The starting design is a 70-residue minibinder that lays two helices against the bacterial killer suppression protein HigA.

Target sequence: MKITIPDKKLKKLCEEPSVAQKKLGAKAAEKLKSRLADLSAAQAVTELVAGRPHPVQPNKLGKSFYQKFYNFEHLFALDLNGGLRLVFQADVEPLPLKADESLDWSKVNQICIVFVGDYHD

Starting binder: GLEEEEEYRAMLTAINKSLRRLRKKLRKLGGSNSLQARYLRRQFRKAKAWRAEVQGQLPEAERRRRAAAA

Backbone model:
């Protein structure tokens, strides 16, 4: 699917292995590369398997997230290593909603990455 | 402690920015009863409830910080 990374520092982290290894450690950097490859290959978010794909509840986020990001709609996470997460949002307009007003992730084929780190900090 | 109080204040700042963002989007939809508008109104209500919860905890965090500093 199409992936955008609006934040320049986060984009370097995702695209440059040396930056990822320095910031996250070797194991988490390896997982990040694997998760990005899975995202690139998938046609929709519902095809993801690795990293315990799950929606994020905003009230479970820590200050590291709150200091950097203010849009809490339809956050989605993949596990990396040691409590670290890759967090993204749907980047589809209009938002594909079900009749019950929930997001239809099976129709999400464009995402933006918004956070990498331990969001419980 | 001071770090705990700073965390709750950072949360309130973020929630208030989120509420301003959601209110702006809702204004563009007007009084619509579309699926998109109902979704956004629900997100707004959830953020308000979350803000109330954090606001209720901040005075206690302040009291704990003051007690620890004494």
């Amino acid at each position: 699917m199409k992936i955008t990374i609006p934040d320049k520092k986060l984009k370097k982290l995702c695209e440059e292995p040396s930056v990822a290894q320095k910031k996250l450690g070797a194991k988490a950097a390896e997982k990040l590369k694997s998760r990005l490859a899975d995202l690139s290959a998938a046609q929709a978010v519902t095809e993801l398997v690795a990293g315990r794909p799950h929606p994020v509840q905003p009230n479970k986020l820590g200050k590291s997230f709150y200091q950097k990001f203010y849009n809490f709609e339809h956050l989605f996470a993949l596990d990396l290593n040691g409590g670290l997460r890759l967090v993204f949002q749907a980047d589809v307009e209009p938002l594909p909603l079900k009749a019950d007003e929930s997001l239809d992730w099976s129709k999400v084929n464009q995402i933006c990455i918004v956070f990498v780190g331990d969001y419980h900090d | 402690g001071l770090e705990e109080e700073e965390e709750y204040r950072a949360m309130l700042t973020a929630i208030n920015k989120s509420l301003r963002r959601l209110r702006k989007k809702l204004r563009k939809l007007g009084g619509s009863n579309s699926l998109q508008a109902r979704y956004l109104r629900r997100q707004f209500r959830k953020a308000k409830a979350w803000r109330a919860e954090v606001q209720g905890q901040l005075p206690e965090a302040e009291r704990r910080r003051r007690a620890a500093a004494a």

All structures and binding outcomes here come from computation, not measurement.

On binder helix 1, Met11, Ala14, Lys17 and Ser18 cover an aromatic patch formed by target Tyr66, Tyr70 and Phe72, while Arg21 and Lys25 pair with target Glu73. On helix 2, Leu35, Gln36 and Tyr39 meet the target loop carrying Leu95 and Leu97, and Arg38 and Arg42 pair with target Glu101. Binder Trp50 rests against target Pro58, Asn59, Tyr66 and Phe72.

Each mutant is made from, and compared with, the best binder so far, called the reference.

## Mutant 1

How should A14M with I15M rank against the reference in binding?

Prediction: Below the reference. Ala14 sits against target Tyr66 and Phe72, and Ile15 grazes Phe72. The mutant cannot be placed reliably, perhaps because the methionines crowd these rings.

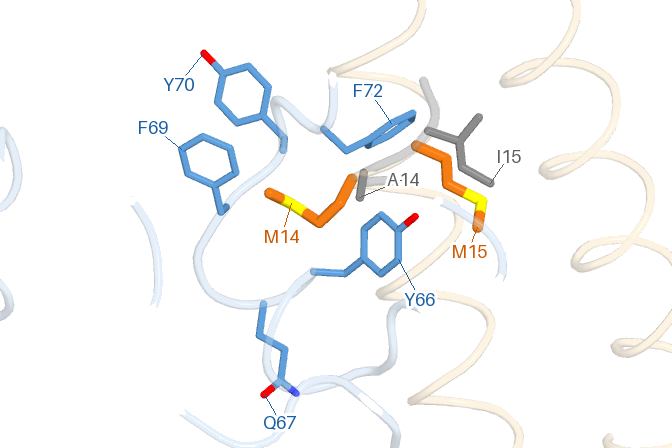
A14M and I15M near target Tyr66 and Phe72, with old side chains gray, new ones orange and target residues blue. Each close-up shows one of several predicted models, with close polar atoms joined by dashes; a bond that most other predictions lack is treated as absent in the text.

## Mutant 2

Do R21S and Q36W weaken or strengthen binding?

Prediction: They weaken it greatly. Arg21 bonds to target Asn71 and Glu73, and Gln36 to the backbone of target Leu95. No dependable complex emerges, plausibly because short serine and bulky tryptophan cannot reproduce those polar links.

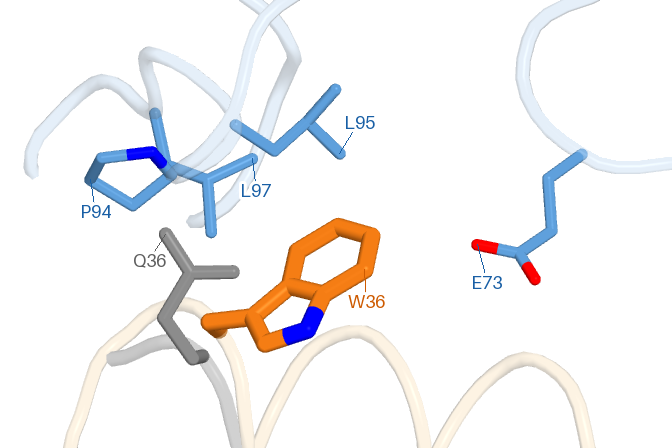
Q36W near target Leu95 and Leu97, overlaid on the reference pose.

## Mutant 3

What do E7T and M11A do to complex formation?

Prediction: Complex formation is favoured. Glu7 only skims target Gly62 and Lys63, whereas Thr7 settles against target Tyr66, which Ala11 still touches. Shorter side chains may seat the helix better on that ring. Both mutations carry forward.

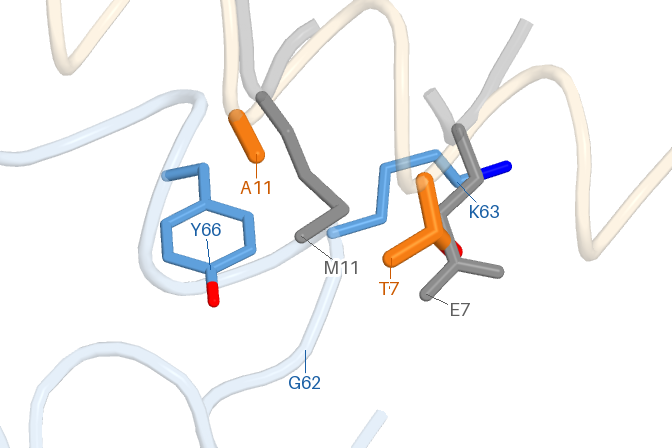
E7T and M11A near target Gly62, Lys63 and Tyr66.

## Mutant 4

How do A10S and R42K affect affinity?

Prediction: Affinity increases. Ser10 meets target Lys63 and Tyr66 as alanine does, and position 42 only brushes target Glu101 before and after, with lysine also grazing Asp100. These contacts leave the gain unexplained. Both mutations join the reference.

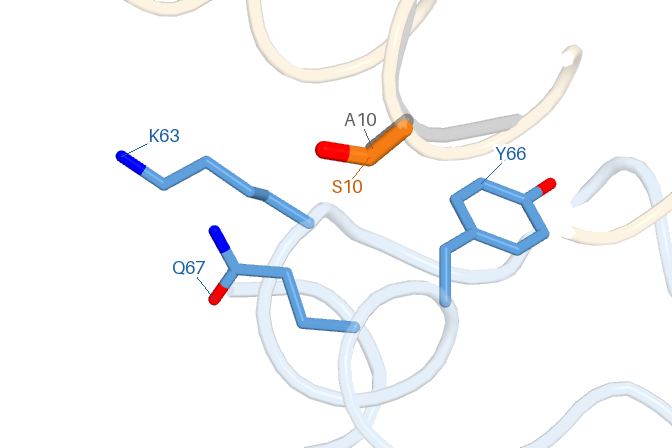
A10S near target Lys63, Tyr66 and Gln67.

## Mutant 5

Where should A11M with W50M rank in binding?

Prediction: Far below the reference. Met50 keeps target Pro58 and Phe72 but loses Asn59 and Tyr66, suggesting that a thin chain cannot replace tryptophan's broad ring. Met11 still touches target Tyr66, but binder Thr7 loses its packing.

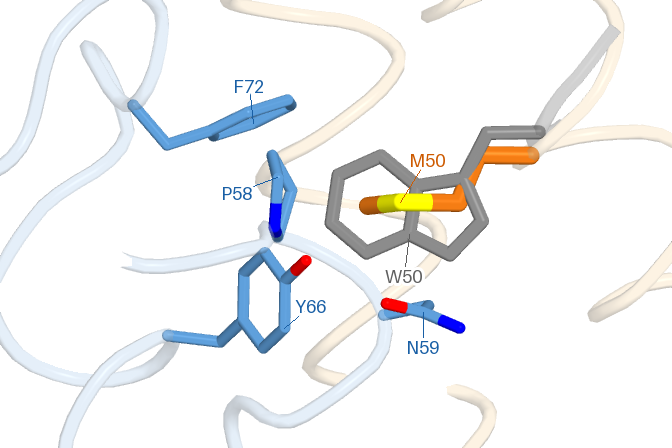
W50M near target Pro58, Asn59, Tyr66 and Phe72.

## Mutant 6

Do K17E and R21K weaken or strengthen binding?

Prediction: They weaken it sharply. Lys17 and Arg21 lie against target Tyr70, with Arg21 also bonding to Asn71 and Glu73. The mutant's placement is uncertain. Lysine may lack arginine's hydrogen-bonding reach, and Glu17 adds negative charge to a helix facing target Glu73.

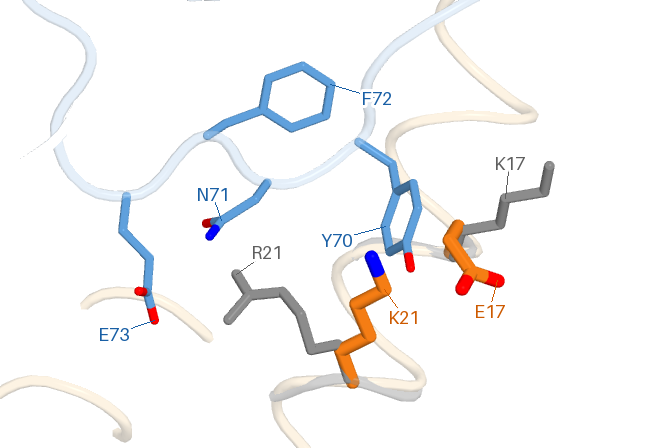
K17E and R21K near target Tyr70, Asn71 and Glu73, overlaid on the reference pose.

## Mutant 7

What do S10A, R38M and Y39R mean for complex formation?

Prediction: It is strongly disfavoured. Ser10 touches target Lys63 and Tyr66, Arg38 pairs with target Glu101, and Tyr39 covers target Leu95 and Leu97. Removing a paired charge and adding one beside leucines could explain why no convincing complex appears.

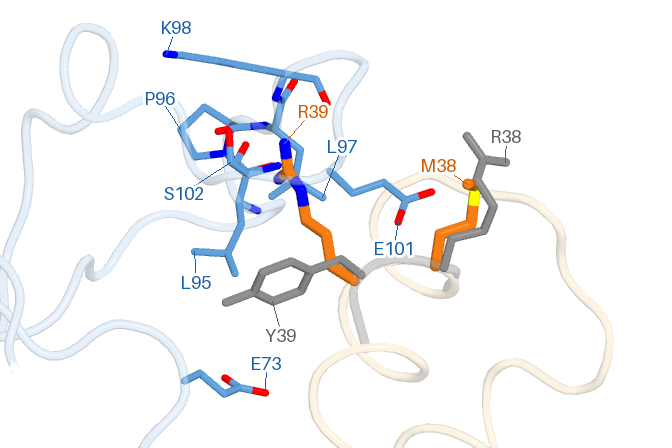
R38M and Y39R near target Leu95, Leu97 and Glu101, overlaid on the reference pose.

## Mutant 8

What effect do S10Q and R38A have on affinity?

Prediction: Affinity decreases. Gln10 trades target Lys63 for Gln67, and binder Thr7 loses target Tyr66. Ala38 still touches target Glu101 but cannot form arginine's salt bridge. Either mutation could be responsible.

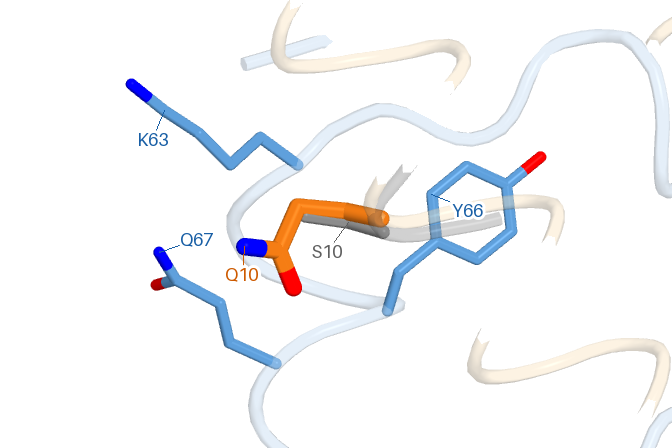
S10Q near target Lys63, Tyr66 and Gln67.

## Mutant 9

How should I15V with L35M rank in binding?

Prediction: Far below the reference. Ile15 brushes target Phe72, and Leu35 nestles against target Leu97 and Glu101. Both replacements are hydrophobic, yet the mutant has no clear placement, so shape may matter.

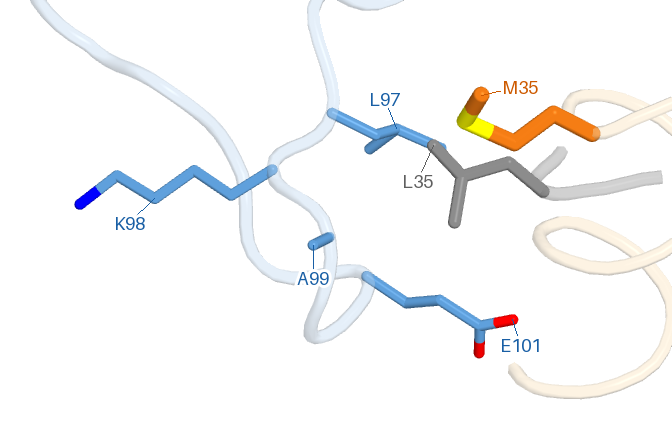
L35M near target Leu97 and Glu101.

## Mutant 10

Do A11E and S18M weaken or strengthen binding?

Prediction: They weaken it severely. Ala11 touches target Tyr66, while Ser18 meets target Phe72 and hydrogen-bonds to the Tyr70 backbone. The new contacts are uncertain, but added charge and bulk probably suit this aromatic patch poorly.

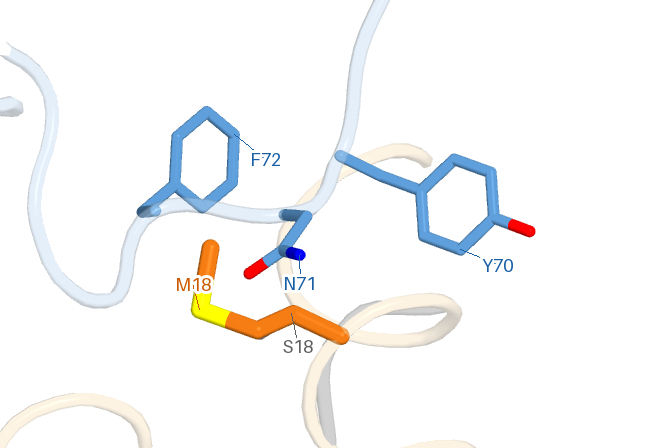
S18M near target Tyr70 and Phe72, overlaid on the reference pose.

## Mutant 11

How does complex formation respond to A14R and Y39L?

Prediction: It is heavily disfavoured. Ala14 sits among target Tyr66, Tyr70 and Phe72, where arginine is unlikely to fit. Leu39 may also cover target Leu95 and Leu97 less well than tyrosine. No reliable structure is available to check either idea.

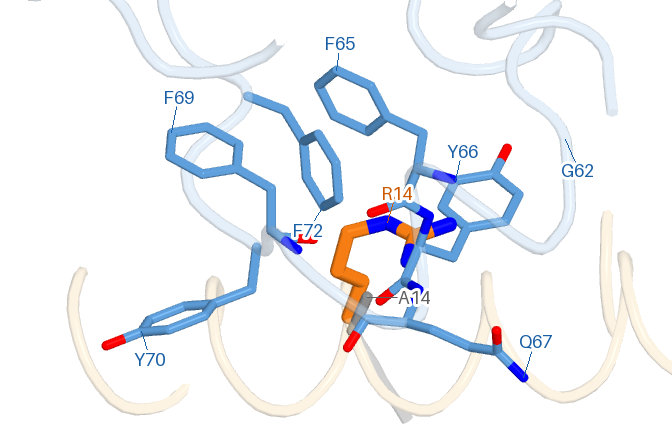
A14R near target Tyr66, Tyr70 and Phe72, overlaid on the reference pose.

## Mutant 12

How do A14I and K17M affect affinity?

Prediction: Affinity decreases steeply. Ala14 and Lys17 share target Tyr70 in the reference, but the mutant's position is unresolved. Methionine, arginine and now isoleucine at binder position 14 all accompany losses, suggesting limited room, though none is tested alone.

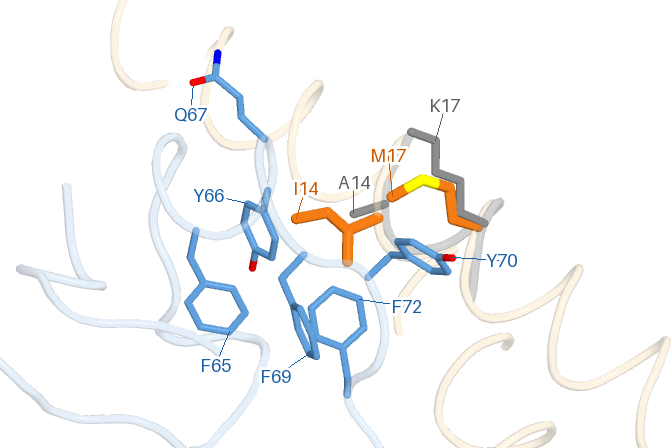
A14I and K17M near target Tyr66, Tyr70 and Phe72, overlaid on the reference pose.

## Mutant 13

Where should Y39N with L40V rank in binding?

Prediction: Far below the reference. Tyr39 covers target Leu95 and Leu97, while Leu40 hardly reaches target Glu73. The mutant finds no clear seat, and small, polar asparagine is plausibly a poor partner for the leucines.

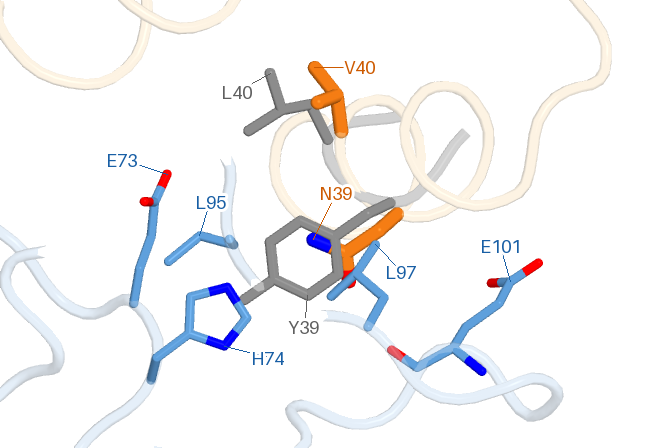
Y39N and L40V near target Glu73, Leu95 and Leu97.

## Mutant 14

Do T7L and S10A weaken or strengthen binding?

Prediction: Neither; it holds about steady. Leu7 keeps target Gly62 and Tyr66 and adds Lys63, while Ala10 loses target Tyr66 and binder Arg21 loses target Tyr70. These shifts may cancel out. The reference is unchanged.

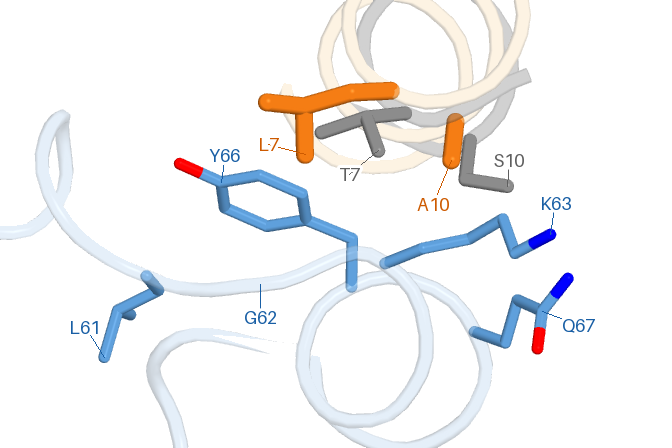
T7L and S10A near target Gly62, Lys63 and Tyr66.

## Mutant 15

What do S10A, K42R and A47N do to complex formation?

Prediction: Complex formation is favoured. Ala10 retains target Lys63 and Tyr66, and Arg42 turns a glancing contact with target Glu101 into a salt bridge. Asn47 grazes target Phe72, where alanine has no consistent contact. Binder Ser18 loses its hydrogen bond to target Tyr70.

All three mutations carry forward. Two simply undo mutant 4, which indirectly points to Asn47 as helpful, although its faint contact hardly explains why.

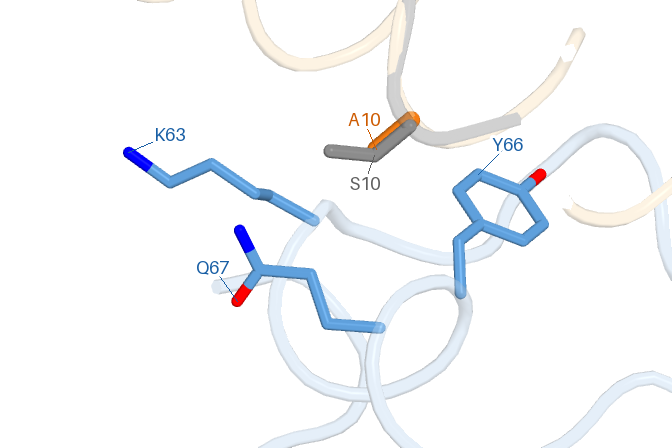
S10A near target Lys63, Tyr66 and Gln67.

## Mutant 16

What effect do I15M and Q43G have on affinity?

Prediction: Affinity decreases greatly. Ile15 and Gln43 only skim target Phe72 and Glu73, respectively, so contacts say little about why the mutant cannot be placed. Glycine may destabilise helix 2.

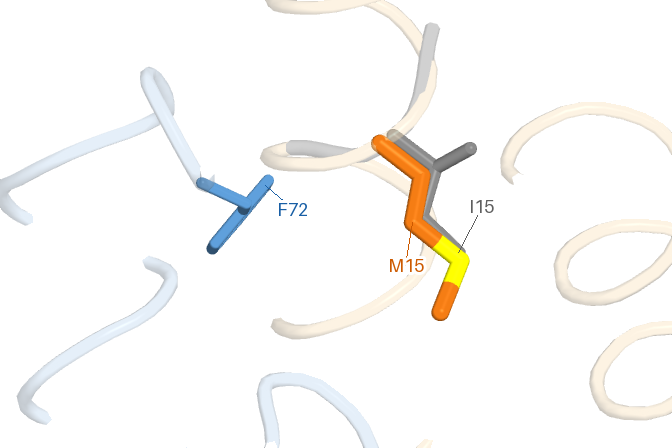
I15M near target Phe72, overlaid on the reference pose.

## Mutant 17

How should T7M with I15M rank in binding?

Prediction: Far below the reference. Met7 trades target Gly62 for Lys63, which binder Ala10 loses, while position 15 still just brushes target Phe72. Binder Arg21 loses its hydrogen bond to target Asn71, and Tyr39 gains one to target His74. The methionines may shift how the helices sit.

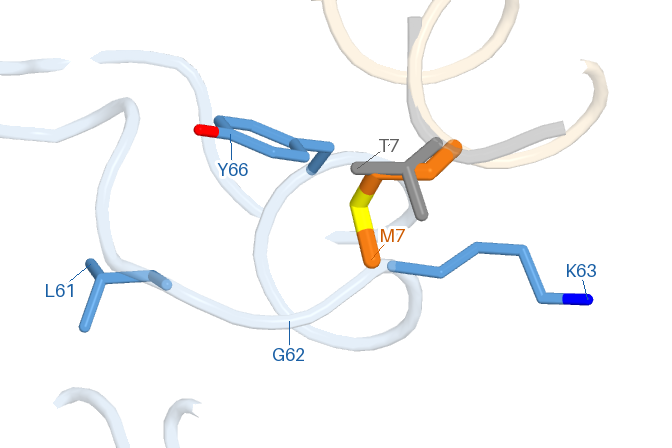
T7M near target Gly62, Lys63 and Tyr66.

## Mutant 18

Do S18W and W50M weaken or strengthen binding?

Prediction: They weaken it greatly. Trp18 spreads from target Phe72 onto Tyr70, Asn71 and Glu73, apparently displacing binder Arg21, which loses its bonds to the last two. Met50 again gives up target Asn59 and Tyr66. New contacts from binder Ala14, Ile15 and Tyr39 do not compensate.

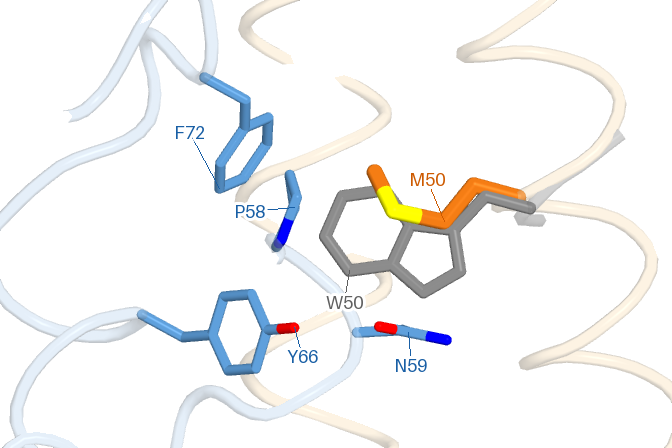
W50M near target Pro58, Asn59, Tyr66 and Phe72.

## Mutant 19

What do A10V and K25Y mean for complex formation?

Prediction: It is strongly disfavoured. Tyrosine cannot keep Lys25's salt bridge to target Glu73, and branched valine may crowd target Lys63 and Tyr66 where Ala10 fits. The mutant's own contacts remain uncertain.

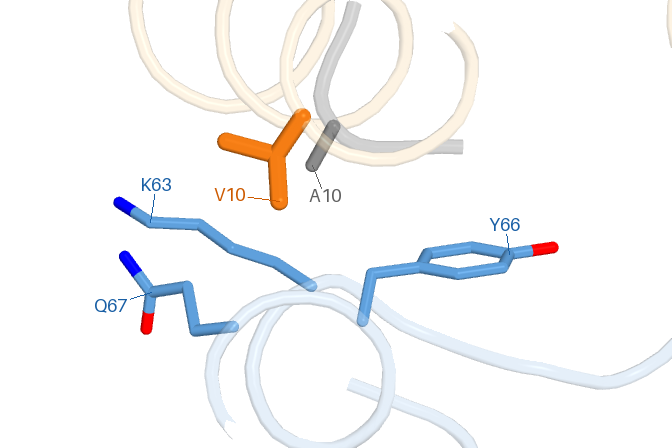
A10V near target Lys63, Tyr66 and Gln67.

## What does this target want from a binder?

The best design is mutant 15, predicted to bind far better than the start. Its net mutations are E7T, M11A and A47N.

Final binder: GLEEEETYRAALTAINKSLRRLRKKLRKLGGSNSLQARYLRRQFRKNKAWRAEVQGQLPEAERRRRAAAA

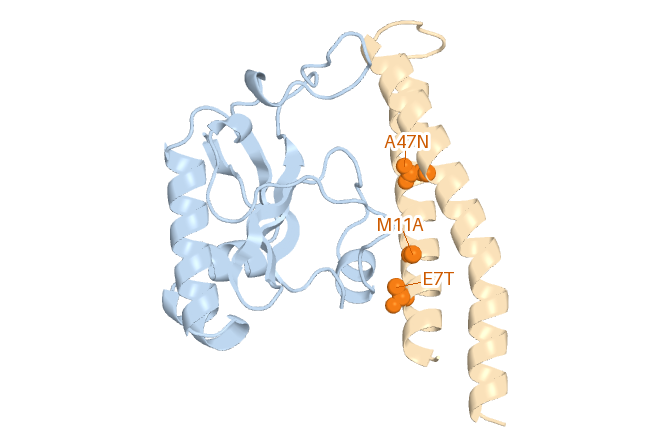
The final complex, with the target pale blue, the binder pale orange and side chains that differ from the start as orange spheres.

Because mutations come in groups, preferences at single positions are inferences. On helix 1, the predictions favour small side chains at 10, 11, 14 and 18 against the target's aromatic patch, flanked by Lys17 and by threonine, or perhaps leucine, at 7. On helix 2, they favour Leu35, Gln36 and Tyr39 along the target's Leu95 and Leu97 loop, and broad Trp50 spanning target Pro58, Asn59, Tyr66 and Phe72.

Complementary charges complete the confidently modelled interface: binder Glu3 and Glu6 pair with target Lys63, Arg21 and Lys25 with target Glu73, and Arg38 and Arg42 with target Glu101.

The predictions argue against adding bulk at binder positions 14 and 18, replacing Ile15, removing the rings at 39 and 50, or giving up salt bridges to the target's glutamates.